The binder covered a surface of a bacterial DinB-like domain-containing protein where a helical face, partly hydrophobic and edged with lysines, meets loops bearing prolines and aromatic rings. The starting design, a 73-residue minibinder, lay across it with its second, third and fourth helices.

Target sequence: MLPQKLKELWVGMEENRRITLTMVSGLSGSEFVSRKEGEWSIAEILEHLVLAETGTSKLIRKMLKENAGKLPAYPADDSVLTMRETARSLDRMTEAPEVAHPKGSYGKEEILRLAAQAREATRDSLTMLAGADPRSVEFPHPFFGSMNLYEWPRRIILEHERQHHPQIERILRDLGK

Starting binder: SKQEAYEELKDFVEENFKDPMAKAGGLAAAEYRLKYDESPEEIKKFLKQLKKLKKDDPDLAKILMFFFASPNQ

Computed backbone of the complex, before any changes:
């Protein structure tokens, strides 16, 4: 069983995914890959979310394995695990849209399967993270600055998917849905 | 100076990430840090940690560069 703060992350990630799937699961395969010039398709947004989640879950496992036996135990009262405030996160997310986008290599069934597989890997990483204090290890994000092992999945998995929901809603409107 | 630190980071990314998506992500990160980091020391710290990650786990370094390349609108 996950400790309270990690359980909250998991439940939030799954709620955000439920909202995503409610919006898109009824779309046809051709609607999933449909895109306007200069924008992303649903499939491309999901591929982007899968890449971010996979990188984060692998980072968590790598940091825990490299420091095995050397980290403080997970805190008994995990209310101390919080997102530290930084103004950098808001500005960064709005200013770098012109860099490369996902390859767009996957159709509807393939990308949904990959998303499920990535979520299973996240659950495994959170289970490992329950054995160590997430605050004891940090790694820099180019846009958000240094984050610890609680902040990485909260920002890059839980909040990140929610941040794409308005983009998905706009695509649905463009598709007449 | 920040410009010199940026050029070191940019050169490292161009020389060490051959996958086009990973290279694009790393270059975007370099440009973002030039624009928003307060000092050259912040850029140099990021470069040091990126060099270590690339040496220790090149596949993970590549994966992390992918999602750096793909901010939303």
């Amino acid at each position: 069983m996950l400790p309270q703060k990690l359980k909250e992350l998991w439940v939030g990630m799954e709620e955000n995914r439920r909202i995503t799937l409610t919006m898109v699961s009824g779309l046809s395969g051709s609607e999933f890959v449909s895109r306007k010039e200069g924008e992303w398709s649903i499939a491309e947004i999901l591929e982007h979310l899968v890449l971010a989640e996979t990188g984060t879950s692998k980072l968590i496992r790598k940091m825990l394995k490299e420091n095995a036996g050397k980290l403080p135990a997970y805190p008994a009262d995990d209310s101390v695990l919080t997102m530290r405030e930084t103004a950098r996160s808001l500005d960064r997310m709005t200013e770098a849209p012109e860099v490369a986008h996902p390859k767009g290599s996957y159709g509807k069934e393939e990308i949904l399967r990959l998303a499920a597989q990535a979520r299973e890997a996240t659950r495994d990483s959170l289970t490992m993270l329950a054995g160590a204090d997430p605050r004891s290890v940090e790694f820099p994000h180019p846009f958000f600055g240094s984050m610890n092992l609680y902040e990485w999945p909260r920002r890059i998995i839980l909040e990140h998917e929610r941040q794409h929901h308005p983009q998905i809603e706009r695509i649905l409107r463009d598709l007449g849905k | 100076s920040k410009q010199e630190a940026y050029e070191e980071l940019k050169d490292f990314v161009e020389e060490n990430f051959k996958d086009p998506m990973a290279k694009a992500g790393g270059l975007a990160a370099a440009e973002y840090r030039l624009k928003y980091d307060e000092s050259p020391e912040e850029i140099k710290k990021f470069l040091k940690q990126l060099k270590k990650l690339k040496k220790d786990d090149p596949d993970l370094a590549k994966i992390l560069m992918f999602f750096f390349a793909s901010p939303n609108q």

None of these binders was made or assayed; all structures and binding effects are computed. Each candidate was built on the best design so far, the parent, and compared with it.

## Candidate 1: L60F and N72Y

Predicted binding for the L60F/N72Y variant was weaker than for the parent. L60, on binder helix 4, had rested against target K58, L59 and K62, while binder N72 only grazed target M93 and P97. The variant could not be placed reliably. A ring may have crowded the leucine's site, but the two mutations were not separated.

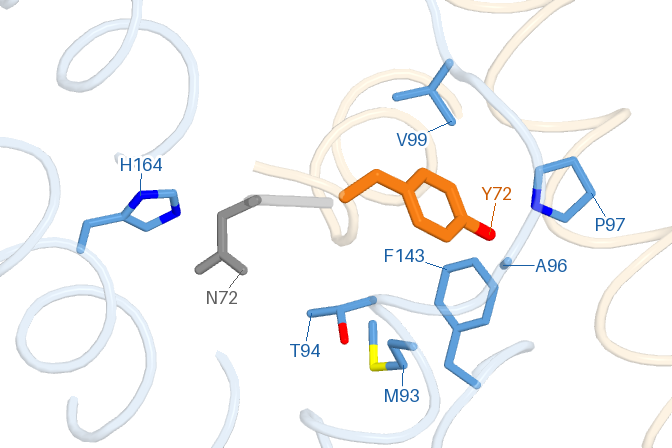
N72Y near target M93, A96 and P97, with the old side chain gray, the new one orange and target residues blue. Each close-up shows one of several predicted models, with close polar atoms joined by dashes; the text counts only contacts that most of the models share.

## Candidate 2: L53D and D56Q

The computed affinity with L53D and D56Q trailed the parent's. On binder helix 3, L53 had lain against target K62 and F139, and D56 near the like charge of target E66. No dependable pose emerged. My reading is that a carboxylate in the leucine's place cost more than any relief of repulsion could repay.

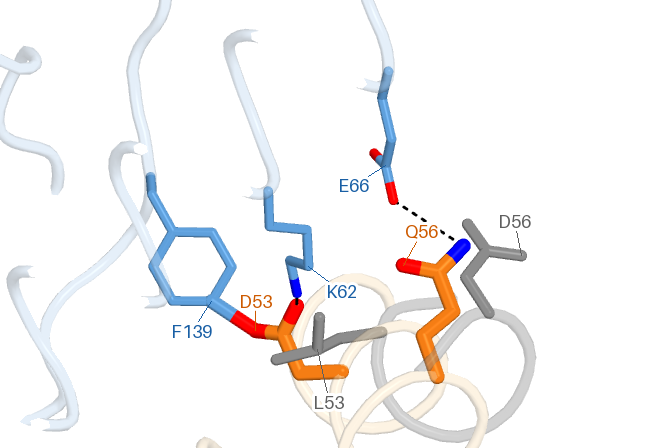
L53D and D56Q beside target K62, E66 and F139.

## Candidate 3: N72S

The N72S mutation was about neutral for modelled binding. In the binder's tail, asparagine had brushed target M93 and P97, and serine brushed M93 and Q167 just as lightly, so neither seemed to contribute much. The starting design remained the parent.

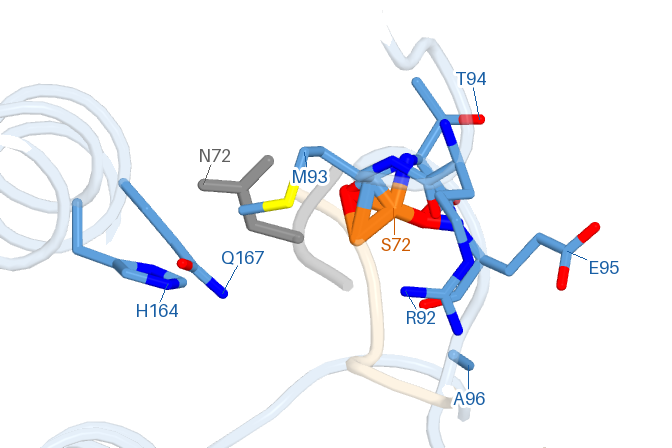
N72S with target M93, E95, H164 and Q167.

## Candidate 4: Y32L and F66R

The Y32L/F66R variant gained a great deal of predicted affinity and became the parent. On binder helix 2, Y32 had touched target R92 and F143 and hydrogen-bonded to the R92 backbone. Leucine gave up that bond and settled against target A96 and F143, a nonpolar patch that plausibly suits a compact aliphatic group. Binder R66 leaned on target L51 as the phenylalanine had, and binder A69 gained a backbone hydrogen bond with target V99. This comparison alone could not divide the credit.

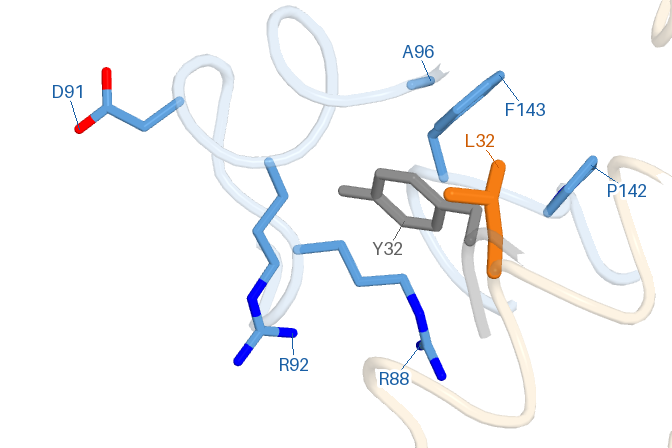
Y32L among target R92, A96, P142 and F143.

## Candidate 5: L32Y and D37Q

With L32Y and D37Q, modelled binding strength fell below the parent's. The tyrosine lay against target R88, P142 and F143, bonding to the F143 backbone but leaving A96. In the binder loop after helix 2, glutamine lost the aspartate's salt bridge to target R88 and found no lasting partner. Either mutation could have been costly.

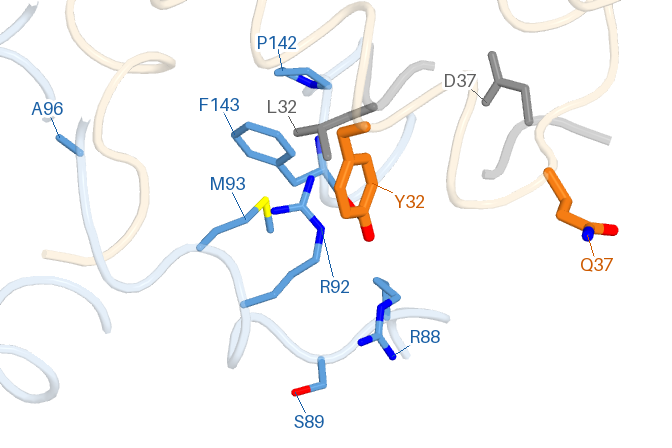
L32Y and D37Q near target R88, A96, P142 and F143.

## Candidate 6: D57E and L60S

The affinity predicted for D57E with L60S lagged far behind the parent's. Binder loop residue D57 had touched target K62, and binder L60 had covered target G55, K58, L59 and K62. The variant had no trustworthy pose, but I suspect serine was too small and polar to cover that stretch of helix.

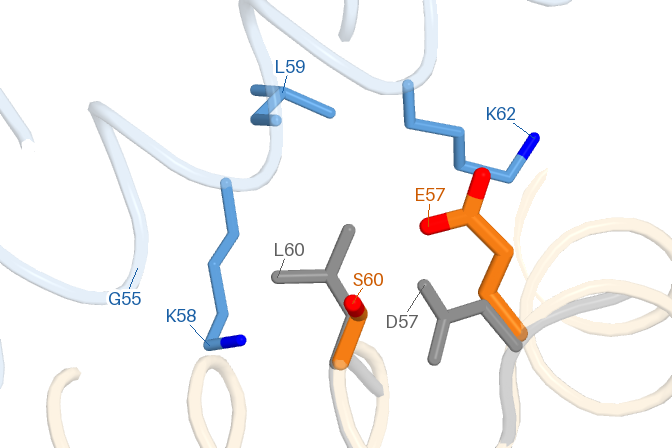
L60S and D57E laid onto the parent's pose, beside target G55, K58, L59 and K62.

## Candidate 7: L32Y

On its own, L32Y hurt predicted binding. Tyrosine kept target F143 but again traded A96 for R88, and binder A28 and A69 lost their contacts with target V99, as they had in candidate 5. This isolated a preference for leucine, perhaps because the larger ring kept the binder from seating against that loop.

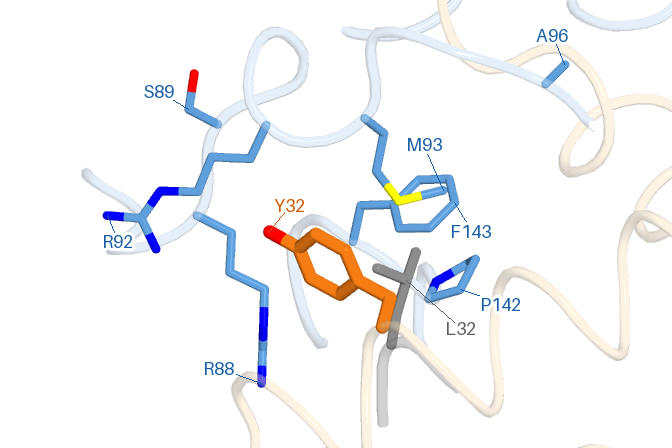
L32Y with target R88, A96 and F143.

## Candidate 8: Y36F and Q49A

The Y36F/Q49A variant gained computed affinity and was carried forward. At the end of binder helix 2, Y36 had touched target R92 and hydrogen-bonded to E95; phenylalanine instead lay against target R88 and F143, its backbone bonding to R88. On helix 3, alanine kept the glutamine's contact with target P140 and added F139. Both mutations removed polar groups, which may have allowed a closer fit to this hydrophobic stretch, though neither was tried alone.

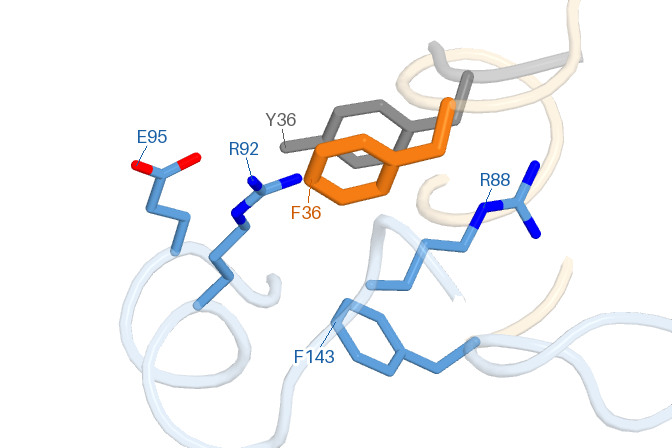
Y36F among target R88, R92, E95 and F143.

## Candidate 9: F67R

Binding for the F67R variant was modelled as far weaker than for the parent. From binder helix 4, F67 had reached into a site lined by target H48, L51, A52, I156 and H160. Arginine retained only H48 and A52, and binder R66 and S70 lost contacts too. A long, charged side chain was probably hard to accommodate in this largely nonpolar site.

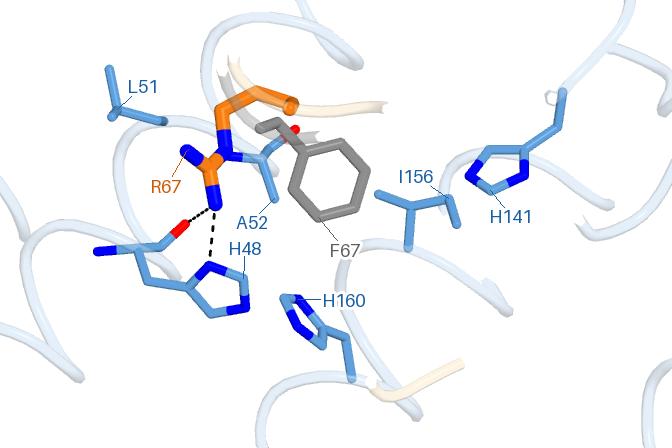
F67R with target H48, L51, A52, I156 and H160.

## Candidate 10: R33L

The predicted affinity conferred by R33L exceeded the parent's, making this the new parent. On binder helix 2, R33 had touched target P142 and bonded to the H141 backbone, but it sat close to positively charged target R88. Leucine kept the proline contact, and the backbone of binder Q73 gained hydrogen bonds to target H48 and H160. Removing the repulsion likely outweighed the lost bond.

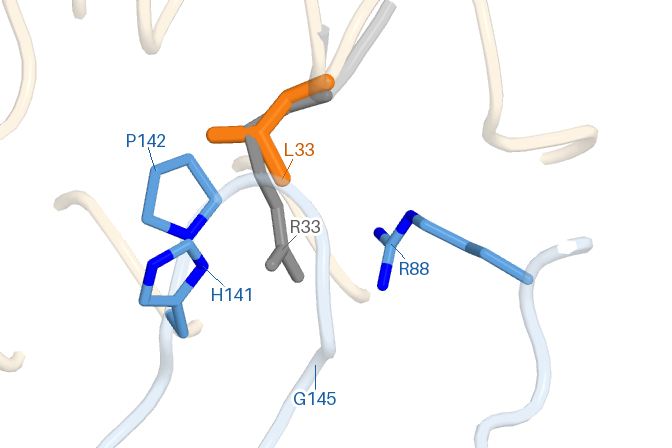
R33L near target R88, H141 and P142.

## Candidate 11: A29I and F68I

Together, A29I and F68I weakened modelled binding. Binder I29, on helix 2, added target F143 to the alanine's contact with P142. Binder I68, on helix 4, kept target H141 and P142 but exchanged W152 for F143. The binder shifted, and its L32 left target A96 and P97. Redistributing bulk around P142 may have unseated it.

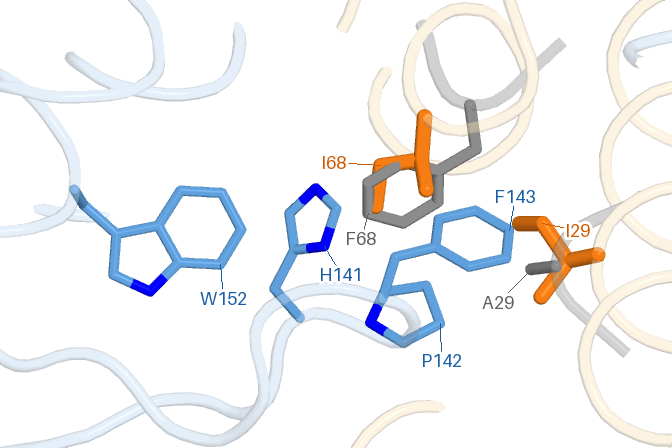
F68I and A29I around target H141, P142, F143 and W152.

## Candidate 12: L32T and F68S

The L32T/F68S variant lost predicted affinity. Threonine kept target F143 and bonded to the T94 backbone, but let go of A96 and P97. Serine scarcely reached target P142, where the ring had also met H141 and W152, and the binder moved on the surface. Lost hydrophobic contact at either position could account for the result.

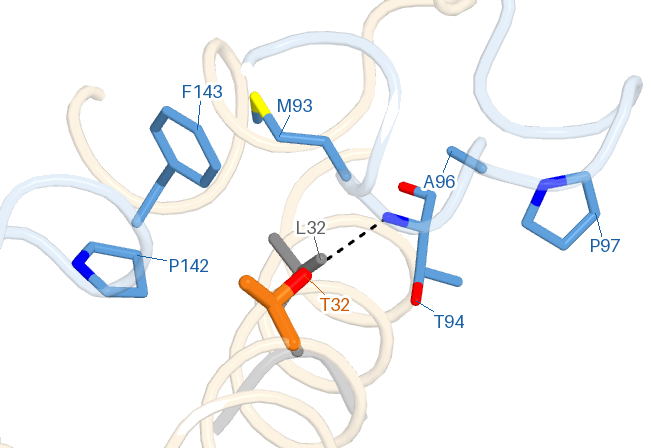
L32T beside target T94, A96, P97 and F143.

## Candidate 13: F67S

Computed binding strength for F67S was roughly level with the parent's, and the parent was kept. Serine still touched target L51 and A52 and made a backbone hydrogen bond to H48, though it no longer reached I156. Binder R66 gained a salt bridge with target E47, and binder I63 met target L51, which may have compensated. Set beside F67R, this suggested that introducing arginine had mattered more than losing the ring.

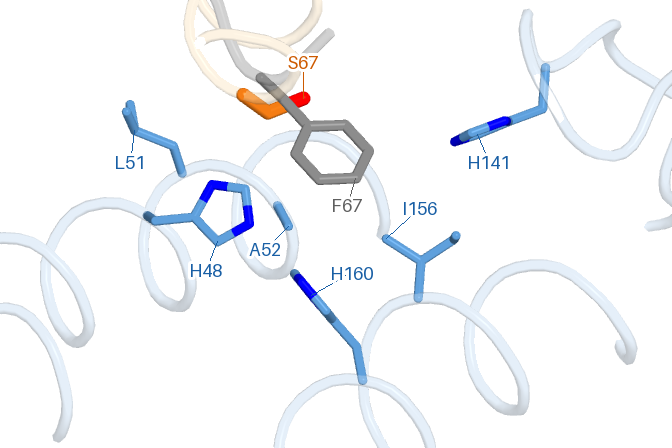
F67S with target H48, L51, A52 and I156.

## Candidate 14: A49I and L60Y

The expected affinity with A49I and L60Y fell far short of the parent's. Binder A49 had sat against target F139 and P140, and binder L60 against the target helix from G55 to K62. Either larger side chain might have been too bulky, but without a credible pose the contacts could not settle it.

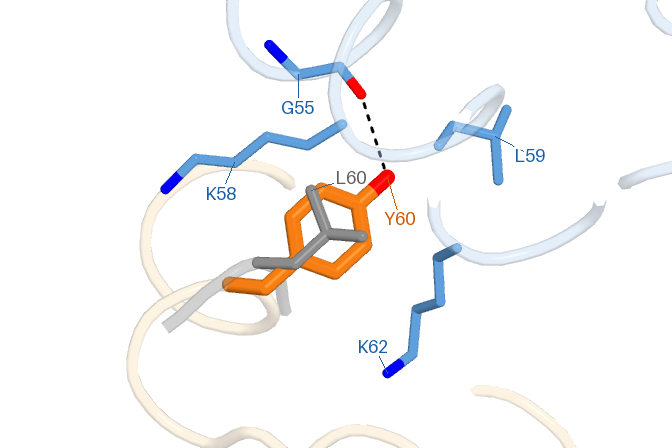
L60Y beside target G55, K58, L59 and K62.

## Candidate 15: K52M and L53F

The K52M/L53F pair badly hurt predicted binding. On binder helix 3, methionine stayed near target K62 and E66, removing a repulsion with the former but also a salt bridge with the latter. Phenylalanine added target L59 and M63 to the leucine's contacts, while binder A49 lost target P140. The missing salt bridge or a wedging ring may have contributed, though neither clearly explained so large a drop.

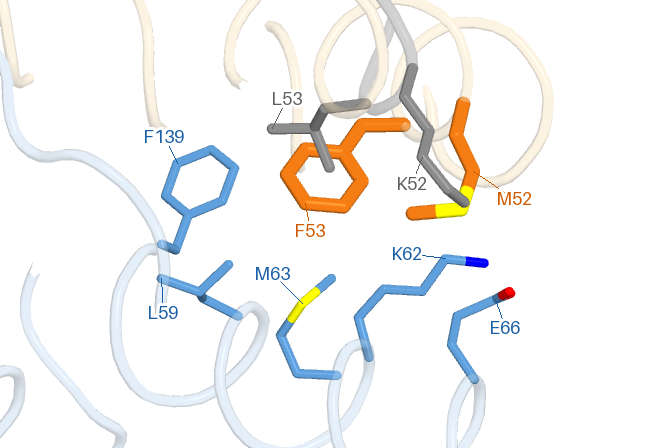
L53F and K52M with target L59, K62, M63, E66 and F139.

## Candidate 16: F46Y and A69Y

The F46Y/A69Y variant lost affinity in the model. On binder helix 3, Y46 touched target P140 and P142 just as phenylalanine had. At the end of helix 4, Y69 lost the alanine's backbone hydrogen bond with target A100 and only skimmed H48, P97 and V99. That seems the likelier cause, although the mutations were not separated.

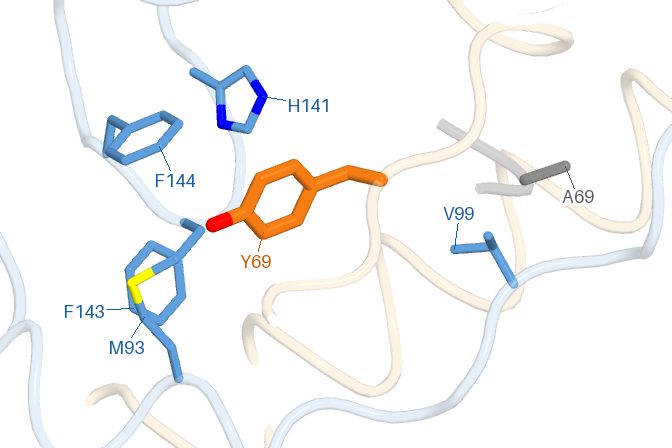
A69Y, with the parent laid onto the new pose, near target M93, V99, H141 and F143.

## The resulting design

The best design was candidate 10, carrying Y32L, R33L, Y36F, Q49A and F66R. It was predicted to bind far better than the start, with a confidently modelled interface.

Final binder: SKQEAYEELKDFVEENFKDPMAKAGGLAAAELLLKFDESPEEIKKFLKALKKLKKDDPDLAKILMRFFASPNQ

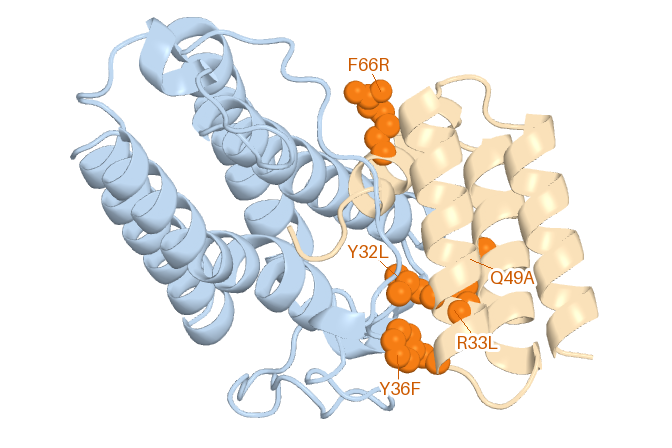
The whole final complex, with the target pale blue, the binder pale orange and side chains that differ from the start as orange spheres.

## What the target wants

The predictions favored well-fitted nonpolar side chains around target F139 to F143, supplied by binder A29, L32, L33, F36, F46, A49 and F68. Single mutations supported leucine over tyrosine at 32 and over arginine at 33, near target R88; the other preferences in this group rested on paired mutations. Along the target helix bearing K58 and K62, the favored designs kept binder L53 and L60, since every candidate replacing either with an aromatic or polar residue fared worse, always alongside a second mutation.

At the edges, the best model retained salt bridges from binder D37 to target R88 and from binder K52 to target E66, and a small binder A69 whose backbone bonded to target A100. Serine was tolerated at binder positions 67 and 72. The predictions argued most directly against arginine at 67, and more tentatively against adding bulk at 29, 49 or 69 or removing the ring at 68.